Designing a small helical binder for a bacterial arginine--tRNA ligase

How can a binder cover a surface that is both oily and charged? This site on bacterial arginine--tRNA ligase places nonpolar side chains beside polar loops and a group of arginines and lysine. Burying nonpolar surface is usually favorable, while taking a charged group out of water has a cost that a partner must repay.

Target sequence: MPGRNLDYVFTWEKLLAFDGNTAPYILNAYVRSRSILRKAGIHSSPNHSILLEKPEEEELSRHLLRLGDIVELAASDRKPHHLCGYLFETAGMFHRFFEACPVLQAGSDPLQKSRFTLVGLTGDILREGLGLLGISTLEEM

Starting binder, a three-helix miniprotein of 80 residues: DDDDDEDEEIAELAEKLLNRLEKAKLSDKDKSYYAAALIDVLEEMIEDAEEFDDNEELLKKFKKLYKRASDLYEEAIKKQ

Modelled complex:
Amino acid sequence: MPGRNLDYVFTWEKLLAFDGNTAPYILNAYVRSRSILRKAGIHSSPNHSILLEKPEEEELSRHLLRLGDIVELAASDRKPHHLCGYLFETAGMFHRFFEACPVLQAGSDPLQKSRFTLVGLTGDILREGLGLLGISTLEEM
Amino acid sequence: DDDDDEDEEIAELAEKLLNRLEKAKLSDKDKSYYAAALIDVLEEMIEDAEEFDDNEELLKKFKKLYKRASDLYEEAIKKQ
Repeated sequence: MPGRNLDYVFTWEKLLAFDGNTAPYILNAYVRSRSILRKAGIHSSPNHSILLEKPEEEELSRHLLRLGDIVELAASDRKPHHLCGYLFETAGMFHRFFEACPVLQAGSDPLQKSRFTLVGLTGDILREGLGLLGISTLEEM
Repeated sequence: DDDDDEDEEIAELAEKLLNRLEKAKLSDKDKSYYAAALIDVLEEMIEDAEEFDDNEELLKKFKKLYKRASDLYEEAIKKQ
């Protein structure tokens, strides 16, 4: 296995430079979220109450709630980079959540169900966002 | 099946991303980082296909894409 490191410095210039080159990072986060659910035997998005034990859970949850506003902004400006930036941040927050918040080994059943729900919500958003980016970004290149 | 449909969509997207990355005006460092992200994606998809799926054609496609991503990564690393 090559010595890969996904913890790298990202600058606003790269994000604003326009492109689906961040899409590999976003796709990575999506496939990870799907893998977590499938390995746990979960084949549809869970819908349990959200519990915010750790800051990483709170920051991810608050970020996911912004999706509607971000989609509206991207549509209003006709600029997909708002969505791309949002999804890149989502992927980053998801990775921090996954590292800080054990999902399979959560301390209680309600907390585990909450964390699976966050994994599923994140995956749904990443998939929907990649679909939108795939139509507008990859086709234009 | 729905799972096969999604996996085919992921393969198509990964292929489009590889095509774009190979042509991108990015530093060798950035190309290696994005190639590594695709390698991780493709490793997960291969593992899933070997464990849960019996679609041998799709597995072969993931393996071909994995080699392309690995070649791109190694090329970018050599130029650093």

All structures and binding effects here are model predictions, and none is an experimental finding. Each mutant is made from the best design so far and compared with it. The word "position" always refers to the binder.

1. What does D to V at position 40 do? The mutant scores far below the starting design and is dropped. In the binder's second helix, D40 only grazes target N28, whereas valine packs against it and the binder shifts on the target. Losing an acid near a positive surface may be costly, but the contacts do not explain so large a fall.

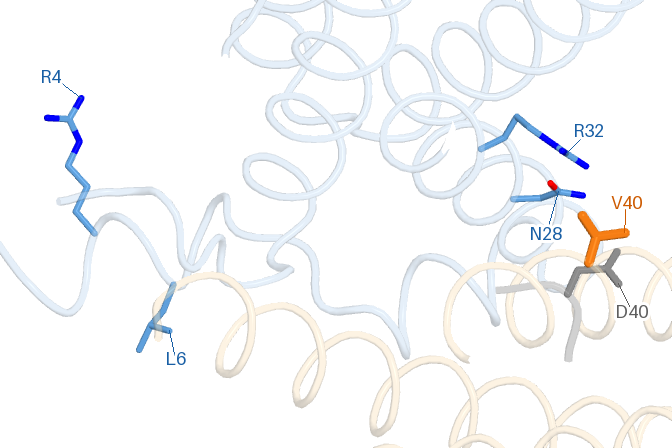
D to V at position 40 near target N28 and R32, with the old side chain gray, the new one orange and target residues blue. Each close-up shows one of several predicted models, with close polar atoms joined by dashes; the text counts only contacts that most of the models share.

2. How does I to L at position 39 fare? It scores level with the starting design, which stays. Neither side chain at this second-helix position touches the target steadily, so exchanging these isomers probably matters little. Binder D3 and I10 pick up packing against target R38 and V31, to no evident benefit.

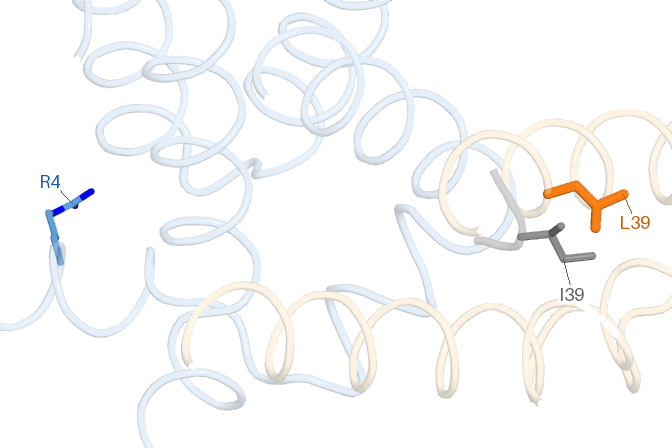
I to L at position 39, with target R4.

3. What follows from E to R at position 6? The mutant scores about the same and is not kept. In the first helix, E6 hydrogen-bonds to target Y30 and forms salt bridges with target R34 and R127. Arginine instead packs against those two like charges. The binder moves, and its D3 and D7 gain salt bridges to target R34 and R38, which may compensate.

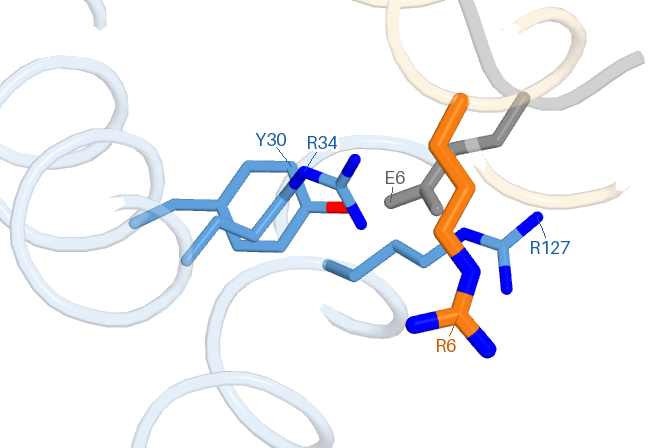
E to R at position 6, with target Y30, R34 and R127.

4. What about E to A at position 6 with D to Y at position 7? Together they score below the starting design and are discarded. Alanine packs on target R34 but loses glutamate's polar contacts. Tyrosine trades a salt bridge with R34 for a hydrogen bond and packing with target R38. The binder shifts, and its D3 takes over from its D48 in pairing with R34. Removing two acids beside these arginines plausibly hurts, though neither change is tested alone.

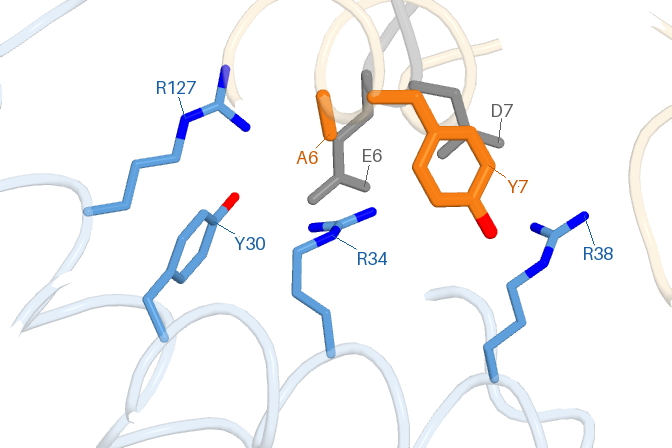
E to A at position 6 and D to Y at position 7, with target Y30, R34, R38 and R127.

5. How does the design respond to M to E at position 45? It scores far below the starting design, so methionine stays. From the second helix, M45 packs on target V31 and R34. Glutamate forms salt bridges with target R34 and R38, but leaves V31, and binder D48 loses its bridge to R34. Nonpolar cover for V31 seems worth more than ion pairs that partly replace an existing one.

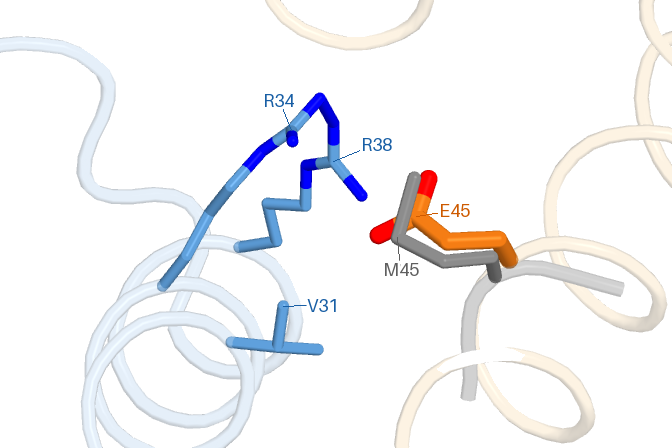
M to E at position 45, with target V31, R34 and R38.

6. What comes of Y to F at position 34 with M to L at position 45? The pair scores below the starting design and is set aside. Binder Y34, in the second helix, packs on target N21, T22 and P24, and phenylalanine exchanges T22 for target G20. Leucine keeps target V31 but no longer reaches target R34. The binder also repositions and loses its D48 salt bridge to R34, so the cost cannot be assigned to either change.

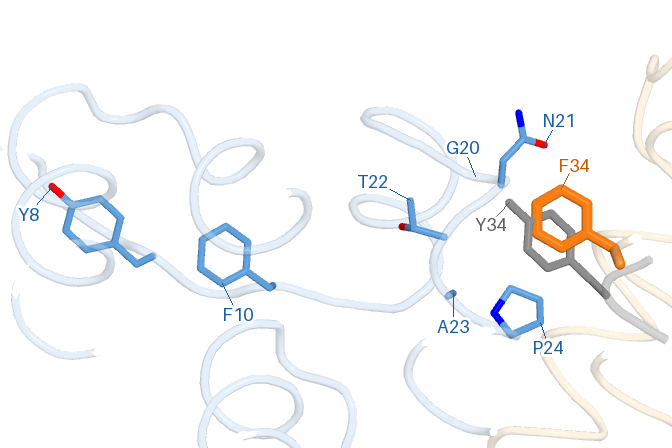
Y to F at position 34, with target G20, N21, T22, A23 and P24.

7. Where do K to R at position 16 and Y to N at position 73 lead? The mutant scores even with the starting design and is not adopted. K16, in the binder's first helix, brushes target L138, and arginine finds no steady partner. Position 73, in the third helix, has no lasting target contact in either form. Both appear peripheral in this design.

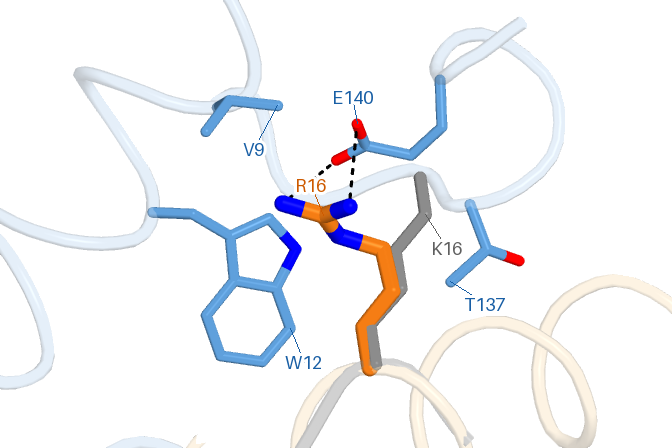
K to R at position 16, with the old binder overlaid on the new pose and target W12, T137 and E140 nearby.

8. What is the effect of Y to N at position 34 with D to A at position 48? This mutant scores above the starting design and becomes the best design so far. Asparagine keeps tyrosine's packing on target T22 and P24 and adds a hydrogen bond to T22. Alanine, in the second helix, gives up salt bridges with target R34 and R38, but the binder shifts and its D3 and D7 gain bridges to them. A compact amide may suit the polar target loop, although the two changes cannot be separated.

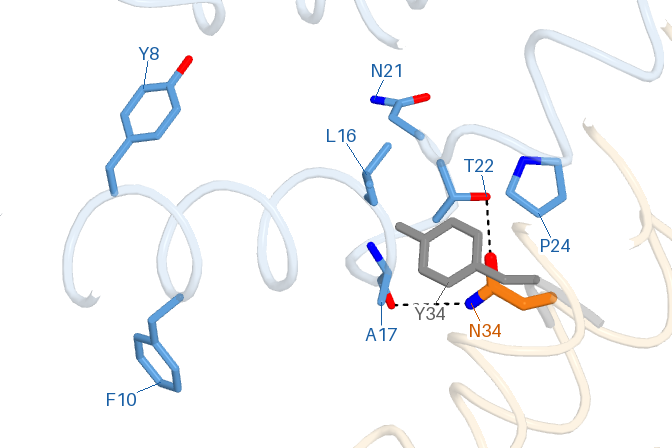
Y to N at position 34, with target N21, T22 and P24.

9. What happens with E to F at position 44? The result scores below the best design so far, and glutamate is retained. Both side chains pack on target V31 and S35 from the second helix, but only glutamate also hydrogen-bonds to S35 and pairs with target K39. This spot seems to favor a carbon stem with an acidic tip, and a phenyl ring supplies only the packing.

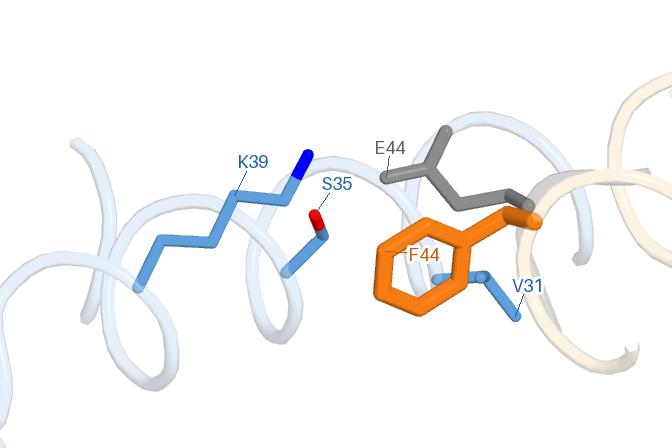
E to F at position 44, with target V31, S35 and K39.

10. How does E to D at position 6 compare? It scores on a par with the best design so far, which stands. Here glutamate packs on target R34 and R127 and forms a salt bridge with R34. The shorter aspartate bridges to both and hydrogen-bonds to target Y30. As with arginine earlier, quite different contacts at this position bring a similar outcome.

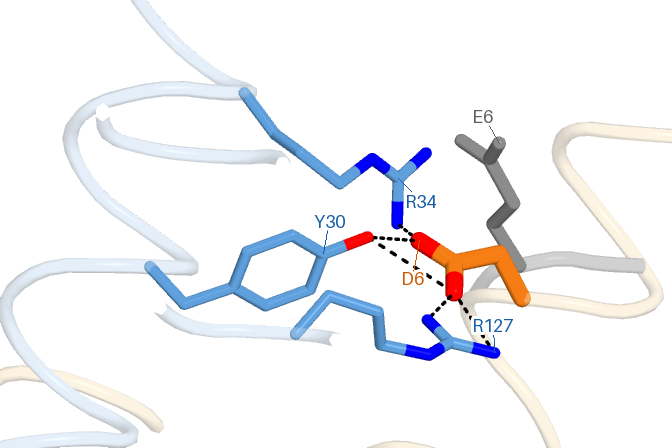
E to D at position 6, with target Y30, R34 and R127.

11. What do D to S at position 7 and I to W at position 10 produce? They score far below the best design so far and are dropped. The mutant cannot be placed reliably on the target, so its contacts are unknown. Beforehand, these first-helix residues are well engaged: D7 pairs with target R34 and R38, and I10 packs on target Y30, V31 and R34. Lost charge, a crowded tryptophan or both could be responsible.

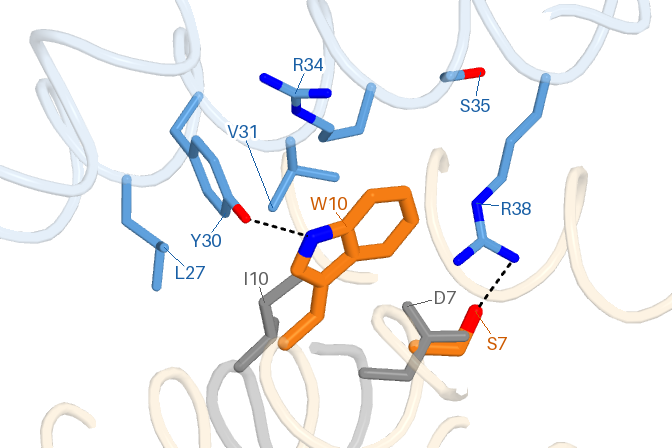
I to W at position 10 and D to S at position 7, with target Y30, V31, R34 and R38.

12. What does Y to F at position 33 bring? The mutant scores above the best design so far and replaces it. In the second helix, tyrosine only skims target T22 and Y25, while phenylalanine packs against Y25. Without a hydroxyl that needs water or a bonding partner, the ring can probably settle more easily against its aromatic neighbor. Elsewhere, binder E6 regains target Y30 and loses its salt bridge to target R34.

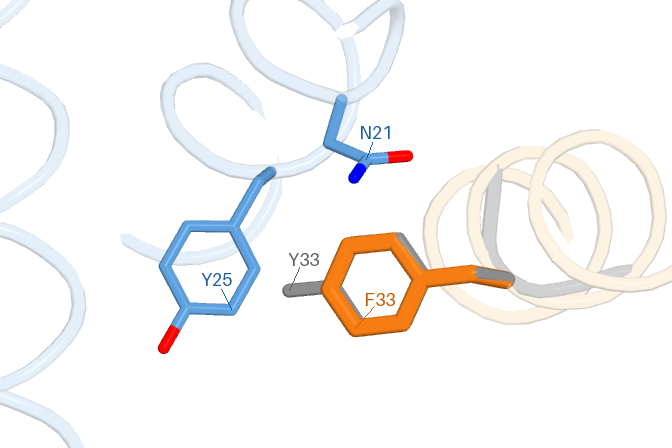
Y to F at position 33, with the old binder overlaid on the new pose beside target N21 and Y25.

13. And D to S at position 30? It scores much the same as the best design so far and is left out. In the binder's second helix, D30 has no steady partner here, and serine merely brushes target L16. This acid appears dispensable.

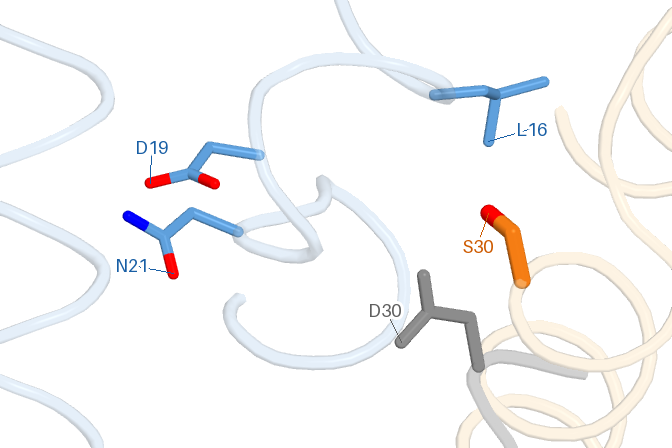
D to S at position 30, with target L16, D19 and N21.

14. How does N to T at position 34 turn out? Threonine scores below asparagine and is not kept. In the best design so far, binder N34 hydrogen-bonds to the backbone of target G20 and packs on target N21 and P24. Threonine keeps the packing but bonds to target N21 and Y25 instead. The amide may fit the loop better, and threonine's branching near the backbone is less favorable in a helix.

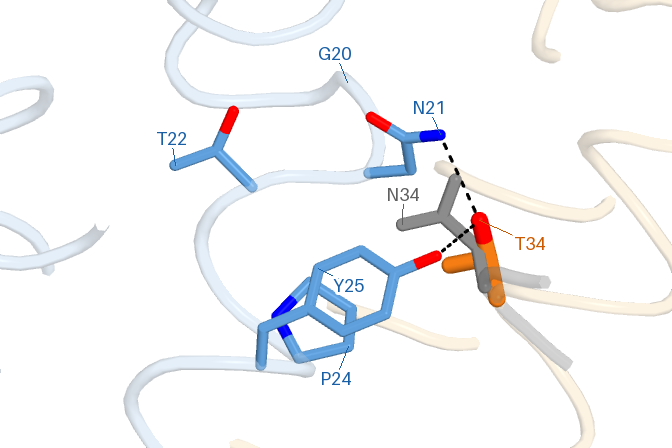
N to T at position 34, with target G20, N21, P24 and Y25.

15. What results from I to A at position 10 with N to L at position 34? The combination scores far below the best design so far and is discarded. No dependable binding pose emerges. Alanine has little with which to replace isoleucine's packing on target Y30, V31 and R34, and leucine's side chain cannot hydrogen-bond to target G20. Either loss, or both, may explain the outcome.

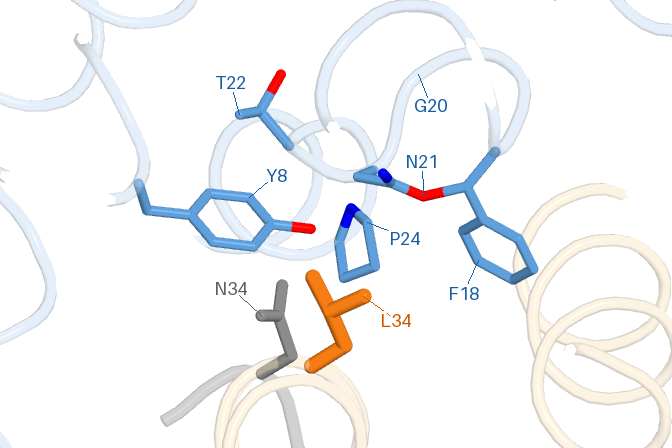
N to L at position 34, with target G20, N21, T22 and P24.

16. What about L to A at position 13 with A to L at position 48? The mutant scores alongside the best design so far and is not carried forward. In the first helix, alanine gives up most of leucine's contact with target L27. At position 48, leucine packs on target S35, R38 and K39, where alanine only grazes R38. The binder shifts, its E44 gains a salt bridge to K39, and its D3 and D7 lose theirs to target R34. Gains and losses may cancel.

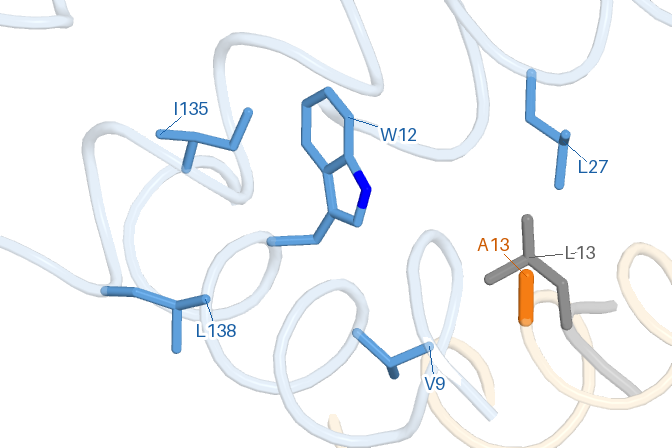
L to A at position 13, with target W12, L27, I135 and L138.

17. What does L to A at position 42 do? It scores above the best design so far and is kept. Neither side chain at this second-helix position contacts the target steadily, and binder K16 loses its packing on target L138. The contacts do not account for the gain, which might come from an adjustment among the binder's own helices.

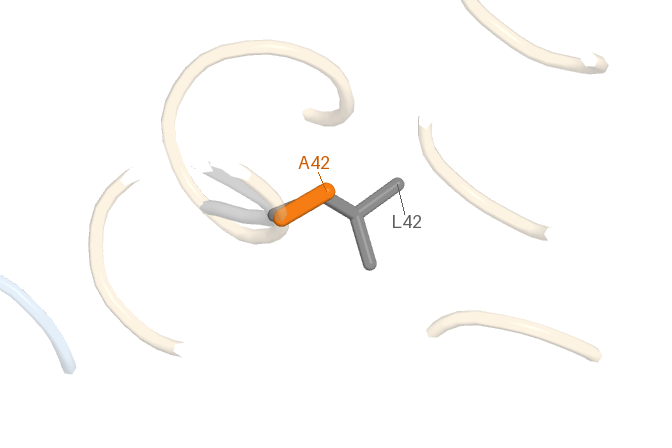
L to A at position 42, with no target residue close enough to show.

The best design overall carries Y to F at position 33, Y to N at position 34, L to A at position 42 and D to A at position 48. It scores far above the starting design, and its interface is predicted with confidence.

Final sequence: DDDDDEDEEIAELAEKLLNRLEKAKLSDKDKSFNAAALIDVAEEMIEAAEEFDDNEELLKKFKKLYKRASDLYEEAIKKQ

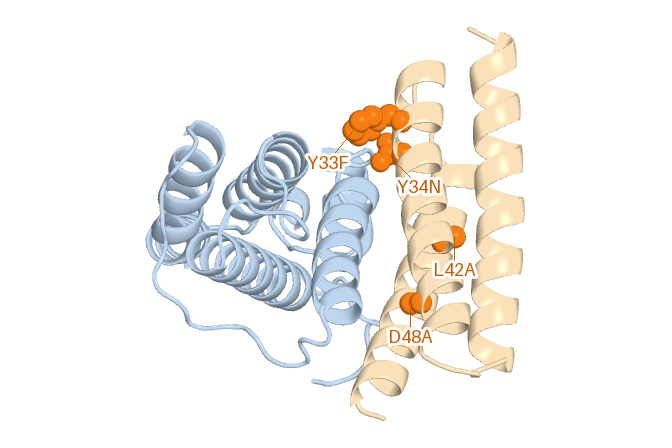
The final complex, with the target pale blue, the binder pale orange and side chains that differ from the start as orange spheres.

What does this target want from a binder? The predictions favor a nonpolar stripe along the first two binder helices. Binder I10, V41 and M45 surround target V31, binder L13 and V41 cover target L27, and binder L17, A37 and L38 meet target P24. Of these binder residues, only M45 is tested alone, and it appears to need nonpolar packing. Near the target loop, the predictions favor phenylalanine at position 33, against target Y25 and F88, and asparagine at position 34, although its hydrogen bond varies between models and is absent from the final one.

Around the stripe, the favored design places acids opposite positive charges: binder D3 and D7 at target R34, E6 and E9 at target R127, and E47 at target K39. Binder E44 packs on target V31, bonds to target S35 and ends up paired with target R32. Position 6 is tolerant, position 48 can do without its acid, and alanine is favored over leucine at position 42.

The predictions argue against glutamate at position 45, valine at 40, phenylalanine at 44 and threonine at 34. They also suggest caution with much larger or smaller residues at position 10 and with removing the acid at position 7, though those changes come only in pairs. Extra salt bridges do not by themselves improve predicted binding, particularly when they cost nonpolar packing.